Tuning a helical minibinder against Cas2

The starting design was an 84-residue minibinder, modelled with its second and third helices lying across the strands and nearby loops of the CRISPR-associated endoribonuclease Cas2.

Target: MRNRYIVAYDVSDGKRLRRVFKKMNGFGDALQYSVFACDLSSKERVLMEEALTEIINLKEDRVIIIDIGPVEGRGGGVMRTLGRQTSPREREALVV

Starting binder: MKKKKKKKKKQFKESMQILKEILEKILKGIKDPELKEIISEVYDVFINQFIRDAERKEFIDSAEEEVFTMKYVFRLIIESREKQ

This is the structural model for those sequences.
Amino acid sequence: MRNRYIVAYDVSDGKRLRRVFKKMNGFGDALQYSVFACDLSSKERVLMEEALTEIINLKEDRVIIIDIGPVEGRGGGVMRTLGRQTSPREREALVV
Amino acid sequence: MKKKKKKKKKQFKESMQILKEILEKILKGIKDPELKEIISEVYDVFINQFIRDAERKEFIDSAEEEVFTMKYVFRLIIESREKQ
């Protein structure tokens, strides 16, 4: 069983961005070079997440993965995020 | 040279405003709070990458193509949840 995913990423470093792009072409088709459509099984999605985690900087980069439902059928709209938020402002609230 | 830099900055600023207006229009039509959050997070990712591309001067796509892609992605996400 395969679901369709939209994968969008915000990668700060140009070399990491190119590596992410190359890796993502192994999982799906680019809608633009930072946004992909991927038809994946649950196992393949986990493999993709693991591969991306090896490339990105968890403190600077962000990948969002949105499950838009079975390739055949209905459902979806669930979001997953890899990495950290790009700004610490939420936690610290500039106490100055 | 100065005029060329000023023109590019104006086009970038106009594109950012267009993207923000698109987001506001789309969010106004959504009643599901979880869907609003998803759309907002996707927008943030698009905008940040668009800004980084400008900083690196590595724009491959025009600003209009970026807008088109964002609208297409939003439509896919919204339609996927409306089929529930």

On helix 2, the binder's V45 rested against the target's A8, Y9 and I64, while binder residues E41 and D44 formed salt bridges with target R62. Helix 3 ran from the target's Q32 to its loop around G77. All structures and binding effects here are model predictions, so experiments might show something different.

Trial 1 made the binder swaps E41→M, D53→Q and I60→K, and predicted binding was essentially unchanged. Methionine gave up the salt bridge to target R62, Q53 only brushed target Y33, and K60 leaned on that ring as isoleucine had. The salt bridge seemed dispensable, and the starting design stayed.

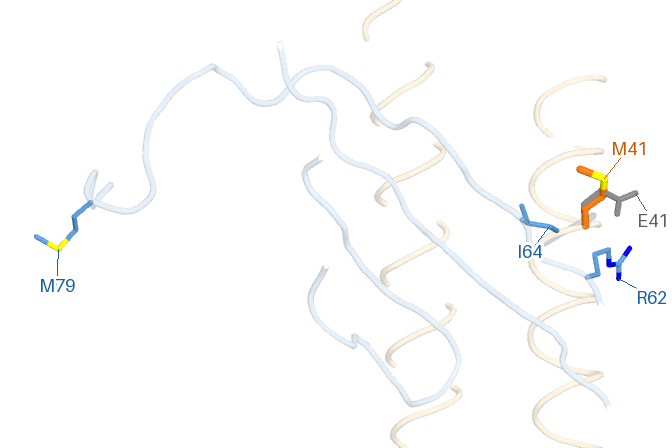
E41→M near target R62, I64 and M79, with the old side chain gray, the new one orange and target residues blue. Here and below, any dashes link polar atoms that lie close in one sampled model; the discussion ignores those that don't recur across predictions.

Trial 2 tried E41→Q, V45→A and I60→T. Predicted binding fell sharply. Glutamine still hydrogen-bonded to target R62, but T60 lost target Y33, and alanine hardly reached the surface valine had covered. Leaving that central spot underfilled was a plausible cause.

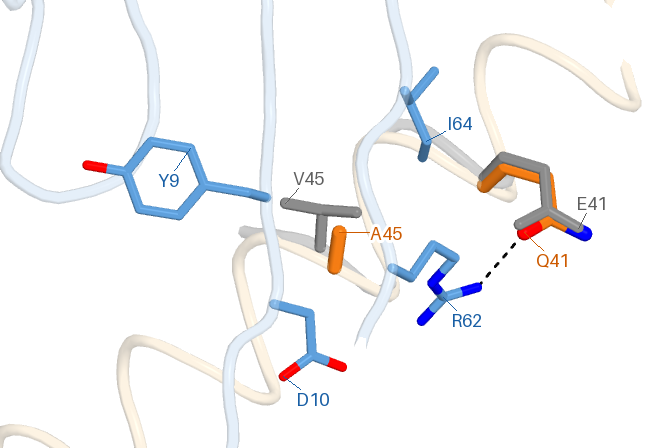
V45→A and E41→Q beside target Y9, D10, R62 and I64.

With E41→D, N48→E and E66→D, trial 3 greatly reduced predicted binding. The shorter aspartates lost the salt bridge to target R62 and the hydrogen bond to target Q32, and the binder shifted. E48 also put a negative charge beside the target's D10, which probably repelled it.

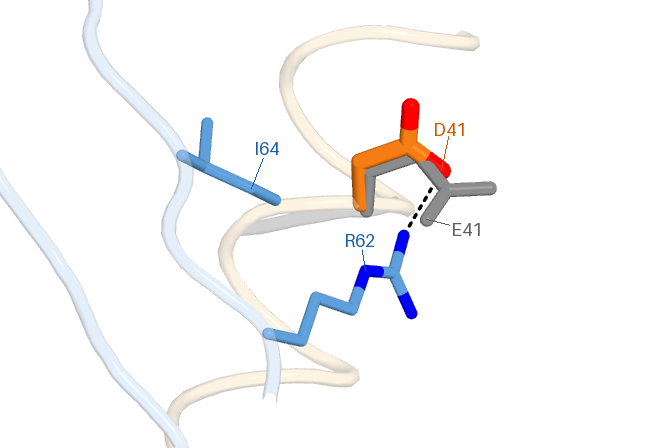
E41→D beside target R62 and I64.

Trial 4 combined D44→S, V45→M and R81→S, and predicted binding was again much reduced. S44 traded its salt bridge with target R62 for a hydrogen bond, and S81 let go of target G77. Methionine touched more of the target than valine had, but may have been too long for that spot.

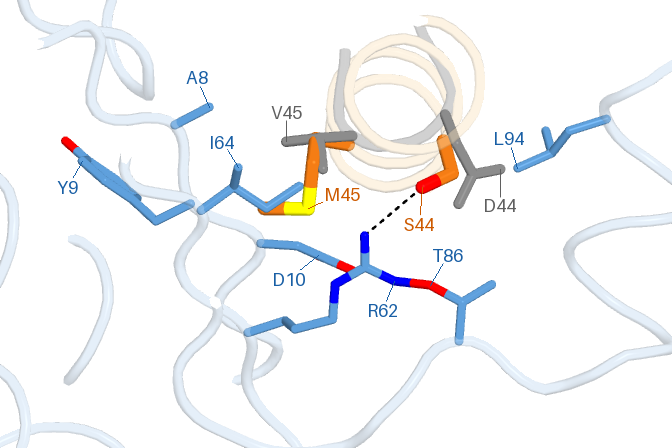
V45→M and D44→S with target A8, Y9, D10, R62 and I64.

In trial 5, D44→S, F46→L and R56→L left predicted binding about level. Leucine at 46 kept target V35 but lost Q32, and L56 gave up a hydrogen bond to the target's S12 backbone. Since D44→S was tolerated here, it was unlikely to explain the previous drop alone.

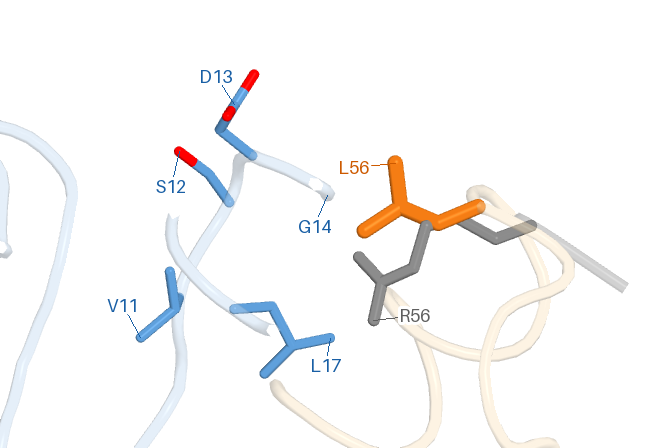
R56→L near target V11, S12, D13, G14 and L17.

Trial 6 brought V42→F, N48→G and Y72→L, and predicted binding improved greatly. Valine had only skimmed the target's I64 and I66, whereas phenylalanine settled against its A8, V35 and I66. G48 largely withdrew from target D10, and L72 left target L31. A large ring filling a hydrophobic patch was the likeliest explanation, though the swaps were not tested separately. All three carried forward as the best design so far.

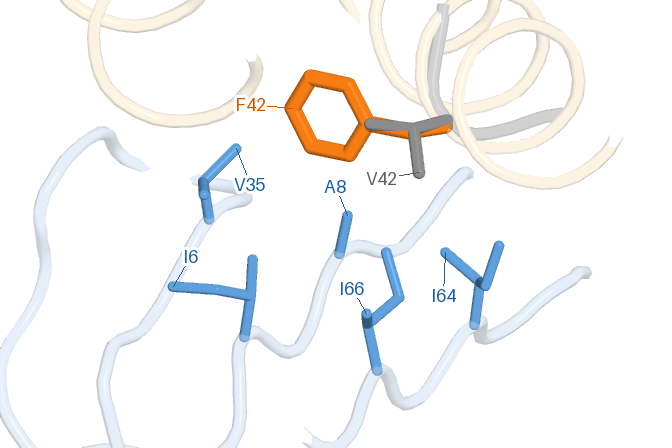
V42→F among target I6, A8, V35, I64 and I66.

Predicted binding was reduced by the I38→V, F46→I and E66→G swaps of trial 7. V38 still met target I66, and I46 still met target V35. However, positions 46 and 66 both lost most or all of their contact with target Q32, which may have loosened that edge.

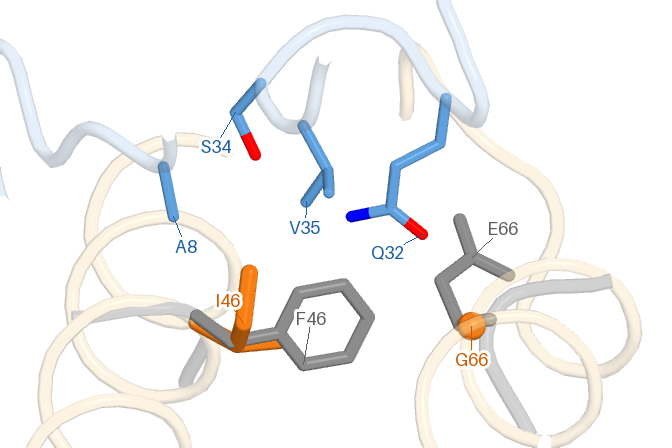
F46→I and E66→G near target A8, Q32, S34 and V35.

Trial 8 introduced I38→F, R56→S and V73→Y, and predicted binding dropped steeply. The binder could not be placed reliably, so its new contacts were unknown. I38 and V73 had sat against the target's I66 and I6, where bulky rings might not have fitted.

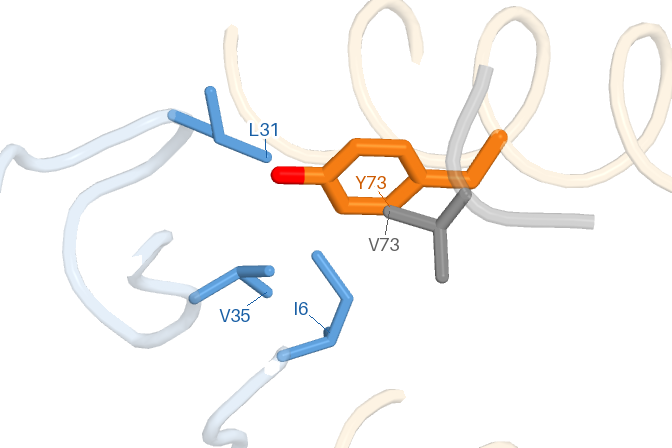
V73→Y, laid onto the earlier design's pose, near target I6, L31 and V35.

For trial 9, the swaps were F42→M, E65→K and E66→Q, and predicted binding declined. K65 and Q66 both lay against target Q32. Methionine kept the target's A8 and I66 but missed V35, suggesting that a flexible chain covered the patch less well than the ring.

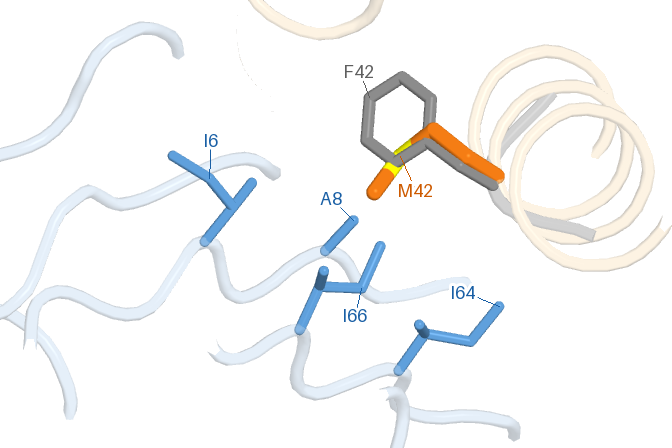
F42→M among target I6, A8, I64 and I66.

E66→L, T69→Y and V73→I made up trial 10, which reduced predicted binding heavily. L66 lost target Q32, tyrosine met Q32 in place of threonine's partner V35, and I73 moved from target I6 to L31 and V35. Larger side chains may have crowded this part of helix 3.

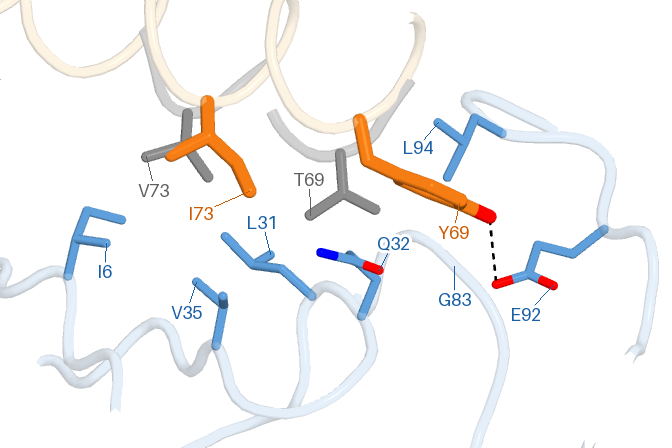
T69→Y and V73→I near target I6, L31, Q32 and V35.

Trial 11 tested F42→L, D44→Q and T69→I, with a large reduction in predicted binding. Leucine retained only target I66 of the ring's partners, I69 met target Q32 instead of V35, and position 44 remained peripheral. The binder shifted and its V73 lost target I6, consistent with a poorer hydrophobic fit.

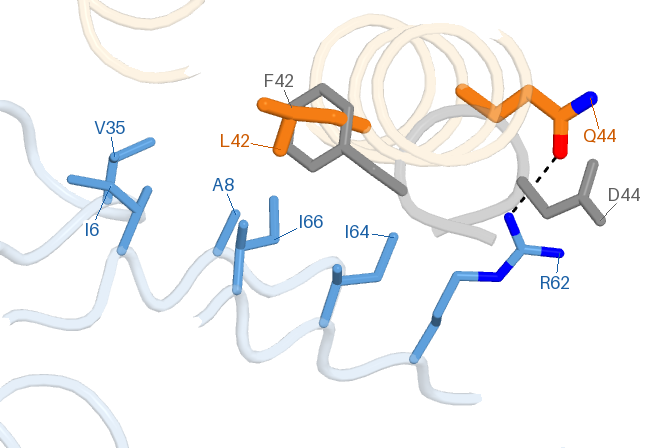
F42→L and D44→Q with target A8, V35, R62, I64 and I66.

After E41→D, R56→K and L72→M in trial 12, predicted binding held roughly steady. D41 lost the salt bridge to target R62, lysine grazed the target much as arginine had, and M72 reached target L31. These positions appeared forgiving, and the trial 6 design remained in place.

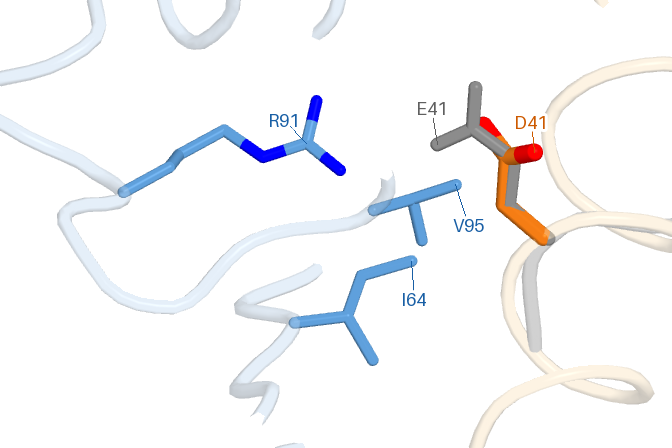
E41→D near target I64, R91 and V95.

Trial 13 applied F46→M, I60→P and D61→N, and predicted binding improved. M46 kept target V35 while releasing Q32. The binder's loop positions 60 and 61 had made no lasting contact, but now proline lay against target Y33, and asparagine touched Q32 and hydrogen-bonded to the Y33 backbone. Binder T69 also gained a hydrogen bond to the target's L31 backbone. A better-seated loop probably helped, and these swaps joined the best design so far.

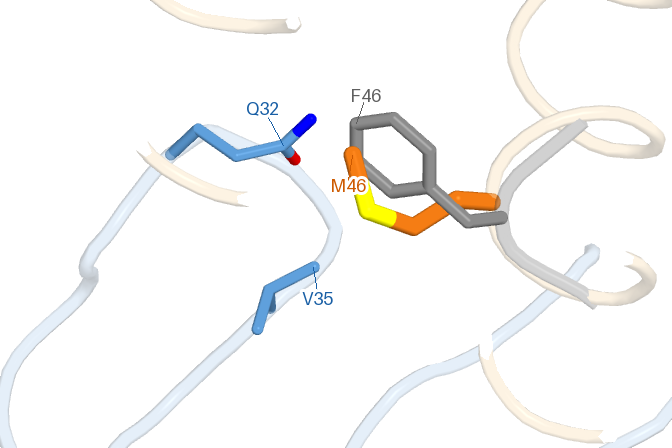
F46→M beside target Q32 and V35.

Trial 14, with E41→D, F68→K and R75→A, made little difference to predicted binding. D41 dropped the salt bridge to target R62 but stayed against M79. Positions 68 and 75 had no lasting target contact before or after, and none of the swaps was kept.

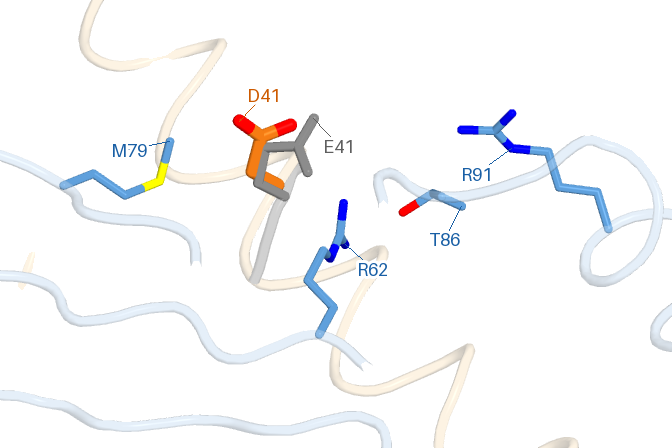
E41→D with target R62, M79, T86 and R91.

Y43→F, T69→E and K83→L followed in trial 15, and predicted binding was far lower. Position 43 remained off the target, while L83 lost a backbone hydrogen bond with target R74. Glutamate gave up threonine's hold on target L31 and V35, the binder shifted, and its N61 came away from target Q32 and Y33. A long, charged side chain seemed ill suited to position 69.

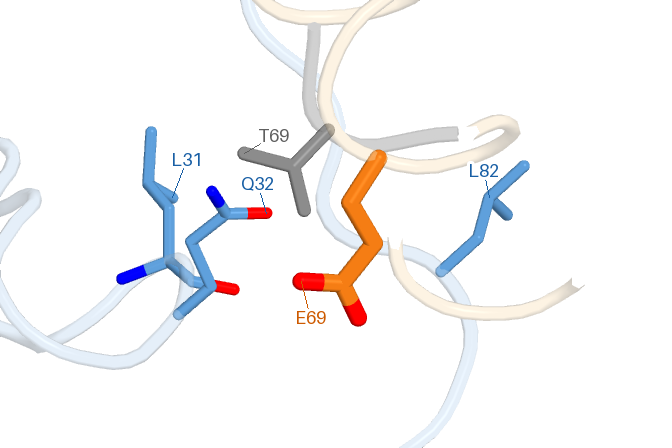
T69→E near target L31, Q32 and L82.

Trial 16 made the swaps Q49→V, R81→P and K83→L, which reduced predicted binding. Valine lacked glutamine's hydrogen bonds with the target's D10 and V11, and no longer reached L17. P81 and L83 lost their bonds to target G76 and R74, and the binder moved. Releasing polar anchors on both helices probably contributed.

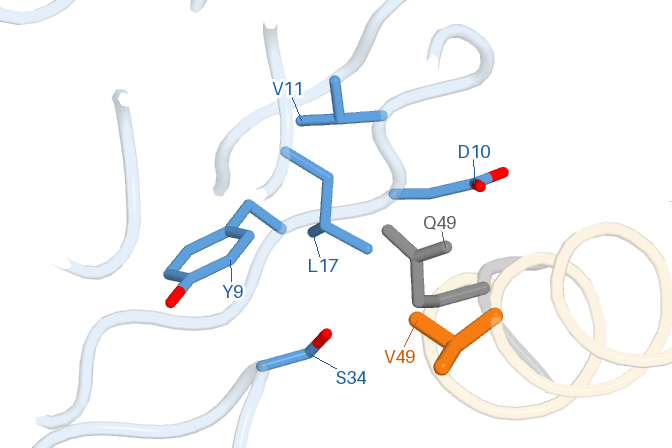
Q49→V with target Y9, D10, V11, L17 and S34.

The overall best was the trial 13 design, carrying V42→F, N48→G, Y72→L, F46→M, I60→P and D61→N. Its interface was modelled with confidence, and its predicted binding was greatly improved over the start.

Final binder: MKKKKKKKKKQFKESMQILKEILEKILKGIKDPELKEIISEFYDVMIGQFIRDAERKEFPNSAEEEVFTMKLVFRLIIESREKQ

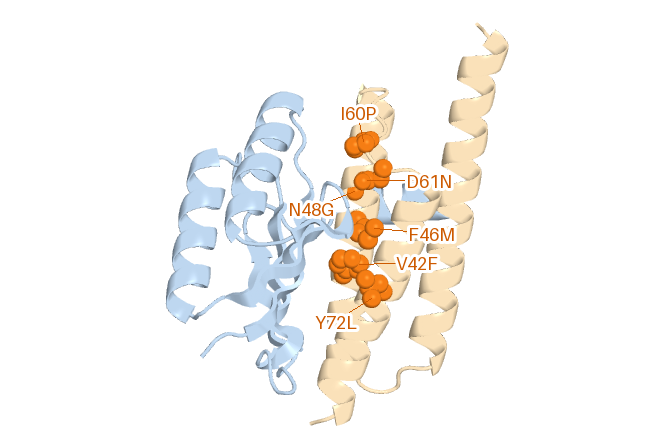
The final complex, with the target pale blue, the binder pale orange and side chains that differ from the start as orange spheres.

Every trial changed several residues, so the preferences at single positions remain inferences. The predictions favored a well-fitted hydrophobic center: phenylalanine at binder position 42 over the target's A8, V35, I64 and I66, with valine at 45 beside it. Around that center they favored compact side chains, threonine at 69 against target L31 and V35 and valine at 73 against target I6, along with methionine at 46.

At the edges, the favored pattern was hydrogen bonding to the target's backbone, from binder Q49 to V11, N61 to Y33 and K83 to R74, with P60 resting on the Y33 ring and E66 meeting Q32. The salt bridge from binder E41 to target R62 appeared optional. The predictions argued against smaller residues at 42, resizing 45, enlarging 69 or 73, and placing an acid at 48 beside the target's D10.